# Designing a minibinder against an ABM domain

A proline, the first of a consecutive pair, sits in a loop of our target, an ABM domain-containing protein from the Terrabacteria group. Its rigid ring offers a nonpolar surface to an 84-residue helical minibinder. Every structure and change in binding described here is a computed prediction, not a measurement.

Target: MYARVTVLEIDTTRVSVDAALETYLEKALPELRKQNGYEGIYMLSTPEGRGLVMTLWSTAEAADVSSPVGFYADVLSEFVTVFKAPPGRECYQVRFADVPAPTGA

Starting binder: HSEEEEEERERLKEEIRRAIEWAERLLEAIADEDSPEARRKRRFLENLLEFLRVLLAKGDKIDVDHLRELVRYARRKIREAARQ

Modelled complex:
């Protein structure tokens, strides 16, 4: 399992953290879920607008596709007016995960 | 003054175009390298290029003070990558 991690900072004087999250869930997540090899997402933030989006993928190729052409540009187009800095992006192999399942799924 | 802001915005757009060309040349310089460091640098530059292309396309919709800060930040990151 592989992770694509995007580290970002939003300007909370221009948009709230909650509003930015809502926009991402509405605009980006549906397209992410359609991509081959998609296995999940964690979205983390601080009140100051620092964010981390970790998407999980079955293969390195799926994670490293650098997002399908156009997907990242479309997401950027929604947020470029409120970013404090260019987002950082990196790919990782998941070496260990311990996530308690509520239902043992 | 909106005229002064429009002039600065056009200068900033030219800086973005030059930054795109600079990052593209850096990518070309490492095109045949296959080290872990080259792969990370390539990913970093490709990500920054995509940001710059969107920034250029949306340059008229971004506050000029904000655009200036983003351009300064992006150019600094390219410069850091060039020194690696």
């Amino acid at each position: 399992m592989y992770a694509r991690v995007t580290v970002l900072e939003i300007d909370t004087t221009r948009v709230s953290v909650d509003a930015a999250l809502e926009t991402y869930l509405e605009k980006a997540l549906p397209e992410l879920r359609k991509q081959n090899g998609y296995e999940g997402i964690y979205m983390l933030s601080t009140p100051e607008g620092r964010g981390l989006v970790m998407t999980l993928w079955s293969t390195a190729e799926a994670a490293d596709v650098s997002s399908p052409v156009g997907f990242y540009a479309d997401v950027l187009s929604e947020f470029v007016t409120v970013f404090k800095a260019p987002p950082g992006r990196e790919c990782y192999q998941v070496r260990f995960a311990d996530v308690p399942a509520p239902t043992g799924a | 003054h909106s005229e002064e802001e429009e002039e600065e915005r056009e200068r900033l757009k030219e800086e973005i175009r030059r930054a795109i060309e600079w990052a593209e040349r850096l990518l070309e310089a490492i095109a045949d390298e296959d080290s872990p460091e080259a792969r990370r640098k390539r990913r970093f530059l490709e990500n920054l290029l995509e940001f710059l292309r969107v920034l250029l396309a949306k340059g008229d919709k971004i506050d000029v003070d904000h655009l200036r800060e983003l351009v300064r930040y992006a150019r600094r990151k390219i410069r850091e990558a060039a020194r690696q």

That proline is P86. Binder helix 2 lies across it and the target helix spanning Y72 to S77, while binder helix 3 follows the target loop from T81 to P86. A script picks each round's mutations and applies them to the best design so far.

## The two contact helices

Round 1. What happens with R43→F, V54→A, D63→S and L70→V? Binder R43 grazes target D64, V54 rests on A73, L76 and V80, D63 forms a salt bridge with R14, and L70 meets A85.

Result: The set is predicted to diminish binding sharply, and no reliable pose emerges. Smaller nonpolar side chains and the lost charge pair could both contribute.

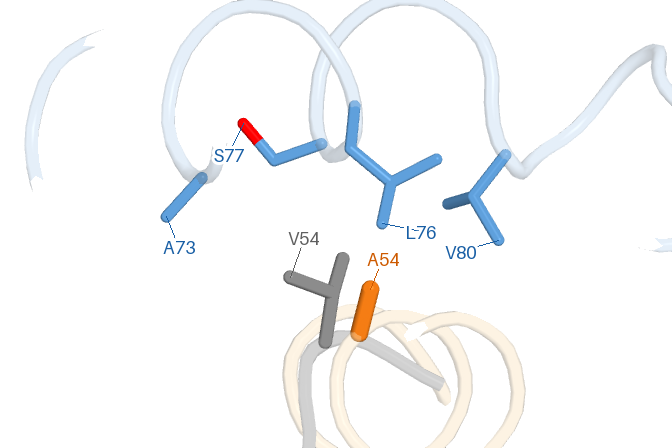
V54→A near target A73, L76 and V80, with the old side chain gray, the new one orange and target residues blue. Dashes in these pictures mark polar contacts in a single prediction; some don't hold up in repeat predictions, and the text doesn't count them.

Round 2. How do N47→L and H66→F fare? Binder N47 hydrogen-bonds to target Y72 and the P87 backbone and touches R89. H66 contacts R14, T81 and V82 and hydrogen-bonds to the T81 and F83 backbone.

Result: The pair comes out far behind in the prediction, with its placement uncertain. Neither new side chain can hydrogen-bond, a likely cause.

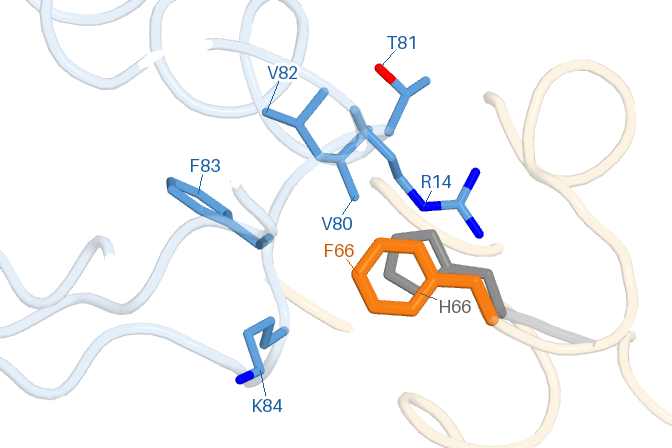
H66→F laid onto the earlier pose, near target R14, T81 and F83.

Round 3. What about R43→G, E50→S, K58→P and D63→L? Besides the R43 and D63 contacts above, this involves binder E50, against target Y72, and K58, against S77 and V80.

Result: The combination is computed to be unfavorable and yields no dependable pose. Glycine and proline may unsettle helix 2, and leucine cannot pair with R14.

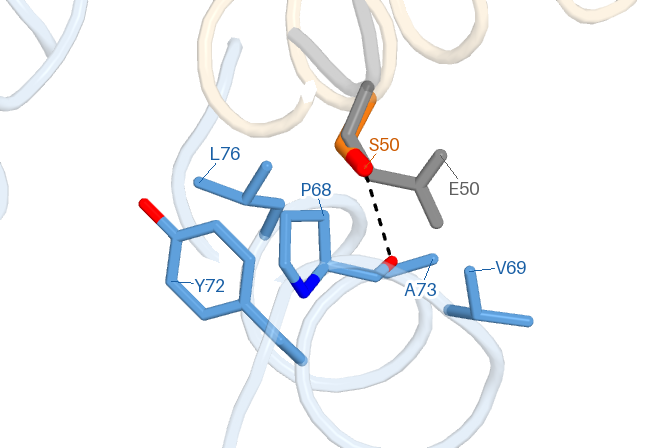
E50→S near target V69, Y72 and A73.

Round 4. What does F51→M do alone? The binder's phenylalanine nestles among target L76, V80, P86 and P87.

Result: It is predicted to diminish binding, leaving the pose unresolved. Methionine is also nonpolar, so this pocket probably prefers the broad, rigid ring.

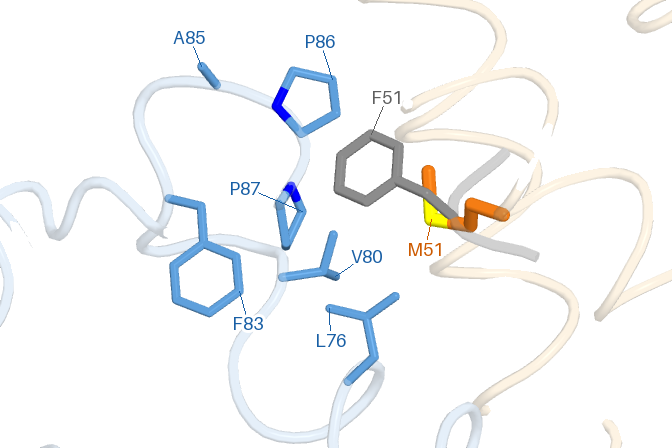
F51→M near target L76, V80, P86 and P87.

Round 5. How does the binder take L48→F, E50→D, V54→F and Y73→H? L48 touches target P86, E50 meets Y72, V54 faces the target helix, and Y73 covers A85 and P86.

Result: The variant falls far behind in the prediction, without a trustworthy pose. The new phenylalanines may crowd the interface, though no mutation is isolated.

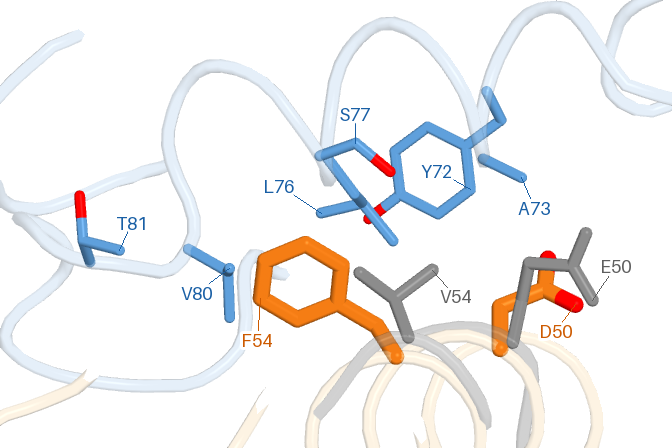
V54→F and E50→D laid onto the earlier pose, near target Y72, A73, L76 and V80.

Round 6. What follows from E50→T, V54→P, I62→M and H66→Q? Binder I62 leans on target V80 and T81, between the helix contacts of E50 and V54 and the loop contacts of H66.

Result: The set is computed to be unfavorable, and the binder cannot be placed with confidence. Proline may distort helix 2, and glutamine may not reproduce histidine's hydrogen bonds.

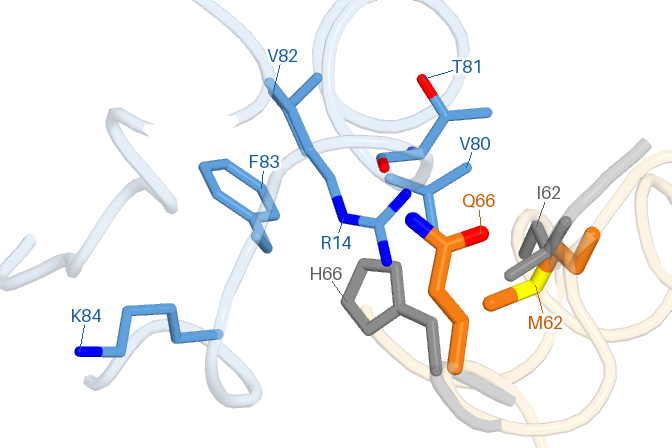
H66→Q and I62→M laid onto the earlier pose, near target R14, V80, T81 and F83.

Round 7. And L48→F, K58→G, K61→M and D63→L? Binder L48 meets target P86, K58 lies along S77 and V80, K61 brushes T81, and D63 pairs with R14.

Result: Predicted binding drops steeply, and no convincing pose appears. Lost packing at 58 and the lost salt bridge are plausible contributors.

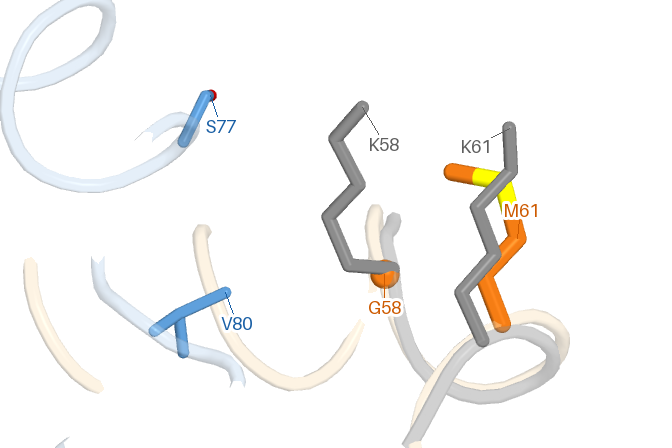
K61→M and K58→G laid onto the earlier pose, near target S77 and V80.

## Around the target's P86 and Y72

Round 8. What does Y73→I do alone? The binder's tyrosine lies over target A85 and P86.

Result: It is predicted to boost binding greatly and is carried forward. Isoleucine keeps the same partners, and binder K77 now reaches P86. A compact aliphatic side chain may fit this nonpolar patch better than a ring with a polar group.

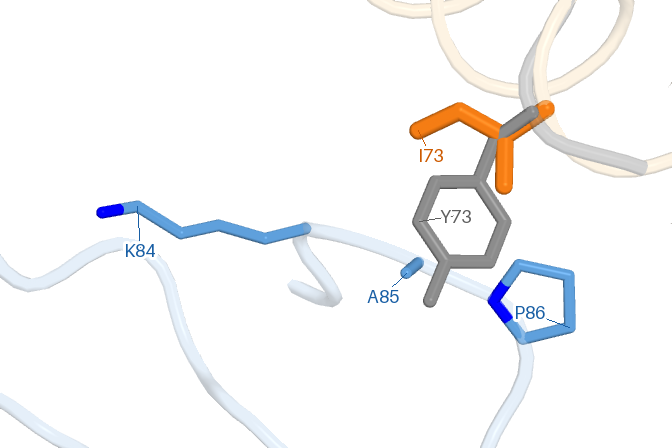
Y73→I near target K84, A85 and P86.

Round 9. How do E50→I and K77→Q fare? Binder E50 rests on target Y72, and K77 on P86.

Result: The pair comes out ahead in the prediction, and both are kept. I50 contacts target V69, Y72 and A73, while Q77 only skims P86. Nonpolar packing at 50 is a plausible reason, but neither mutation is tested alone.

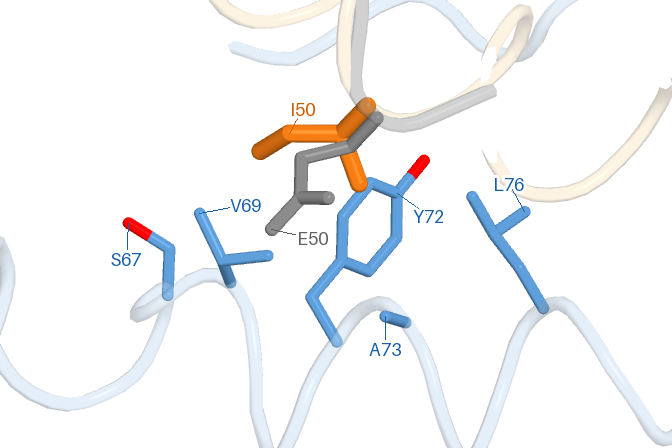
E50→I near target V69, Y72 and A73.

Round 10. What about R43→V, F51→H, K61→R and I62→M? Binder R43 now forms a salt bridge with target E90, F51 fills its pocket, K61 brushes T81, and I62 contacts V80 and T81.

Result: The set is computed to be strongly unfavorable. V43 touches V65 but loses the bridge, H51 retains only P86, R61 has no lasting contact, and M62 keeps only T81. As with methionine, poorer filling of the F51 pocket may be involved.

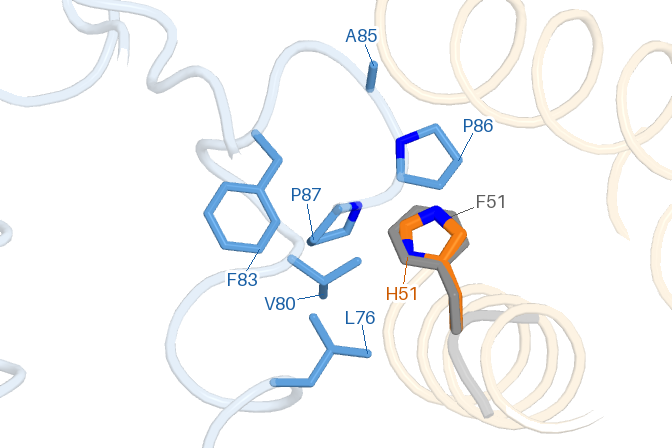
F51→H near target L76, V80, P86 and P87.

## The rim and beyond

Round 11. Do A23→I and R83→A matter? Neither binder residue has a steady partner on the target.

Result: Predicted binding is essentially unchanged, and the pair is dropped. The replacements also stay clear of the target, though binder L55 gains contact with V80 as I62 loses it.

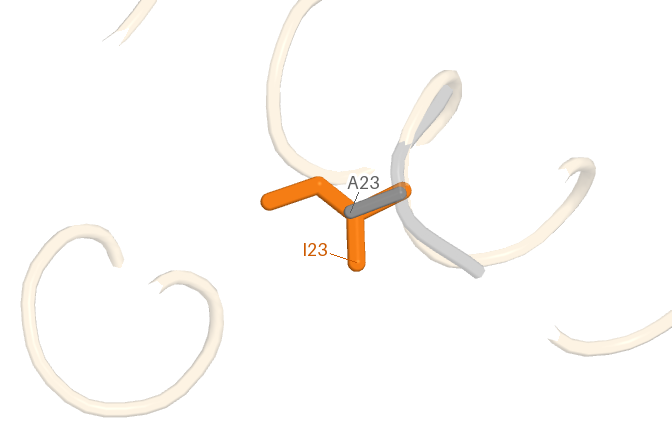
A23→I, with no target residue close enough to draw.

Round 12. What happens with H1→S, A23→I, K61→E and I62→L? Binder H1 and A23 make no lasting target contact, K61 grazes T81, and I62 meets V80 and T81.

Result: The set is predicted to boost binding and becomes the best design so far. S1 and I23 stay off the target, E61 still grazes T81, L62 rests on T81, and L55 reaches V80. These small shifts do not clearly explain the gain.

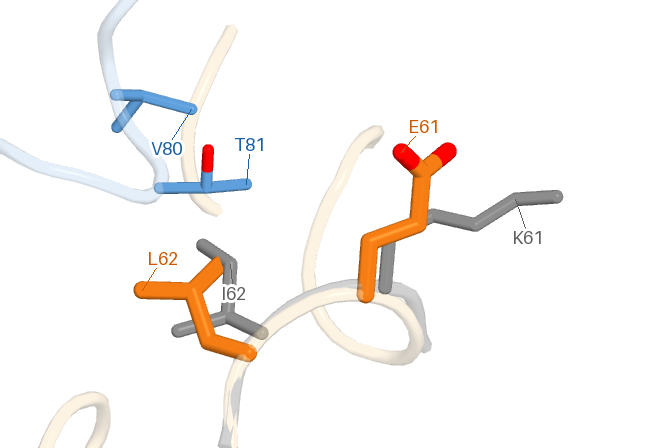
I62→L and K61→E near target V80 and T81.

## Along the target's loop and strand

Round 13. How do N47→L and H66→F fare in this newer design? Binder N47 touches target R89 and hydrogen-bonds to the P87 backbone, while H66 bonds to the T81 and F83 backbone.

Result: Again the pair is far behind in the prediction, with no settled pose. At least one of these polar residues appears important.

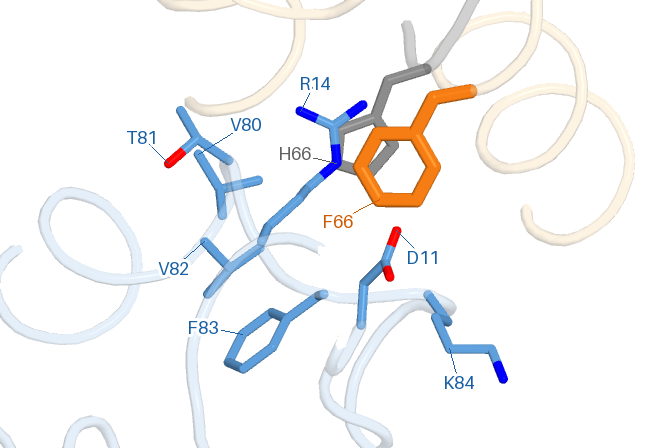
H66→F near target R14, T81 and F83.

Round 14. What do E46→D and L70→A do? Binder E46 lightly touches target S66, and L70 lies against K84 and A85.

Result: They are predicted to diminish binding substantially. D46 keeps its light touch, but A70 only skims K84 and P86, and H66 loses packing against T81 while gaining a hydrogen bond to R14. Alanine probably leaves a gap against the loop.

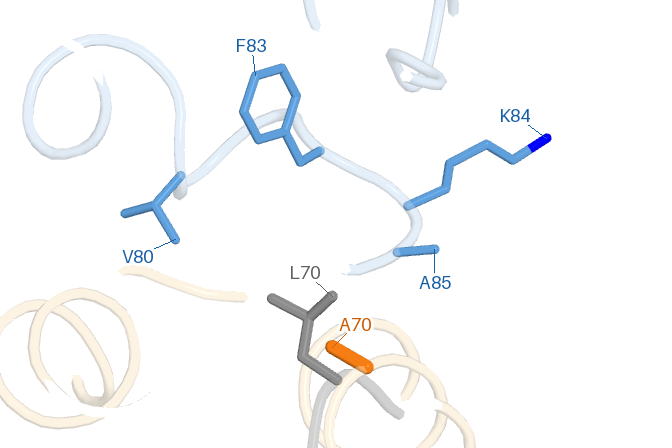
L70→A near target F83, K84 and A85.

Round 15. What about N47→R, I50→V, E61→R and L70→P? Binder N47 bonds to the target's P87 backbone, I50 covers Y72 and A73, E61 brushes T81, and L70 meets K84 and A85.

Result: The set is computed to be highly unfavorable. R47 loses the backbone bond and sits near the likewise positive R89. V50 keeps its partners, R61 loses contact, and P70 only grazes the loop. Binder H66 lets go of T81, and R43 switches from E90 to D64. Charge repulsion and a disturbed helix 3 are likely factors.

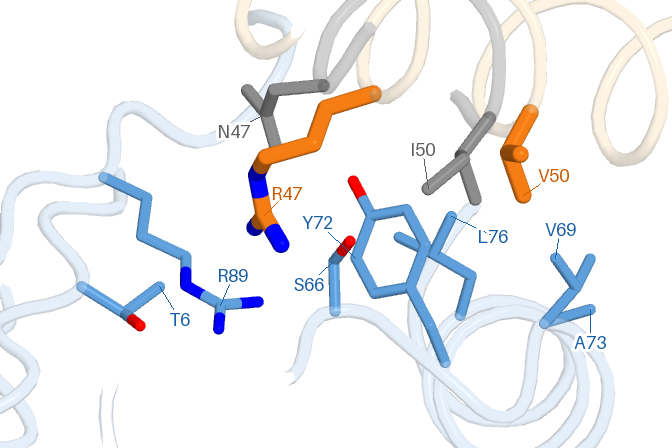
N47→R and I50→V near target Y72, A73 and R89.

Round 16. How do R43→H, N47→K, F51→A and D63→V fare? Binder R43 and D63 pair with target E90 and R14, N47 bonds to the P87 backbone, and F51 occupies its pocket.

Result: The variant comes out far behind in the prediction and lacks a credible pose. It probably loses both salt bridges while emptying the pocket.

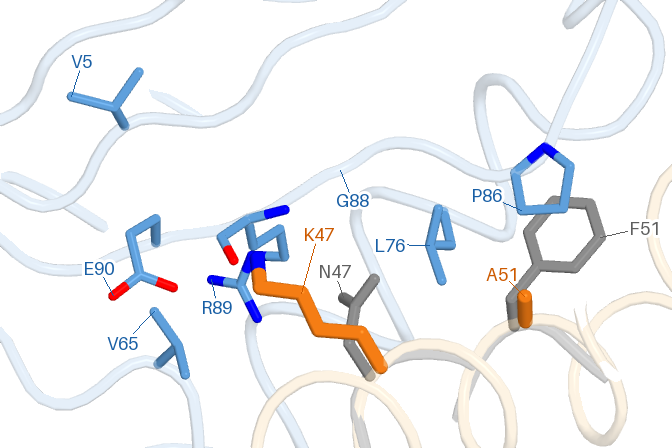
F51→A and N47→K laid onto the earlier pose, near target L76, P86 and R89.

Round 17. What does L70→E do alone? The binder's leucine sits against target K84 and A85.

Result: It is predicted to diminish binding. E70 touches A85 and hydrogen-bonds to its backbone, but loses K84. The bond apparently fails to repay the cost of tucking a charge into leucine's place.

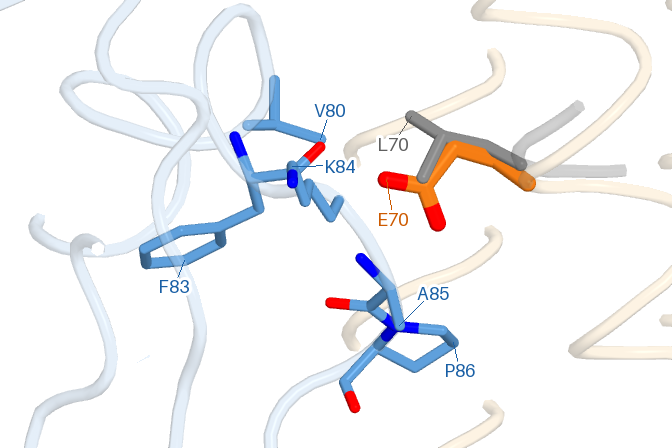
L70→E near target K84, A85 and P86.

## What this target wants

The best design overall comes from round 12 and is far ahead of the start in the prediction, with a confidently modelled interface. It carries H1→S, A23→I, E50→I, K61→E, I62→L, Y73→I and K77→Q.

Final binder: SSEEEEEERERLKEEIRRAIEWIERLLEAIADEDSPEARRKRRFLENLLIFLRVLLAKGDELDVDHLRELVRIARRQIREAARQ

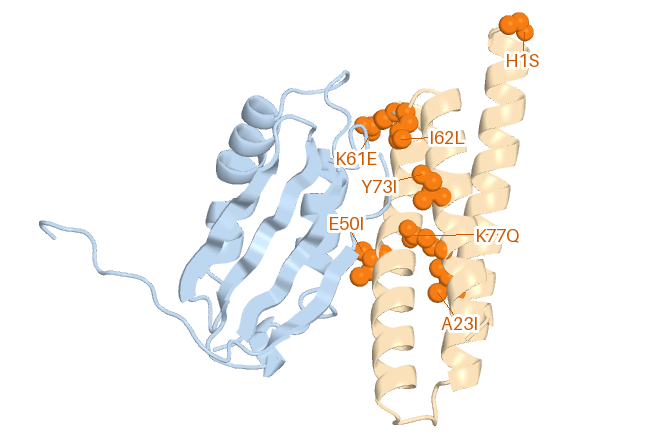
The final complex, with the target pale blue, the binder pale orange and changed side chains as orange spheres.

The predictions favor a well-fitted nonpolar core. Single mutations support phenylalanine at binder 51, among target L76, V80, P86 and P87, isoleucine at 73, over A85 and P86, and leucine at 70, against K84 and A85. Binder L48, I50, V54 and L55 extend this surface.

Around the core, the favored designs keep binder N47 and H66 hydrogen-bonded to the target backbone, with R43 and D63 paired to target E90 and R14, though these positions are only changed alongside others. The predictions argue against shrinking the core side chains or placing glutamate at 70 and, more tentatively, against positive charge at 47 and proline or glycine within the contact helices.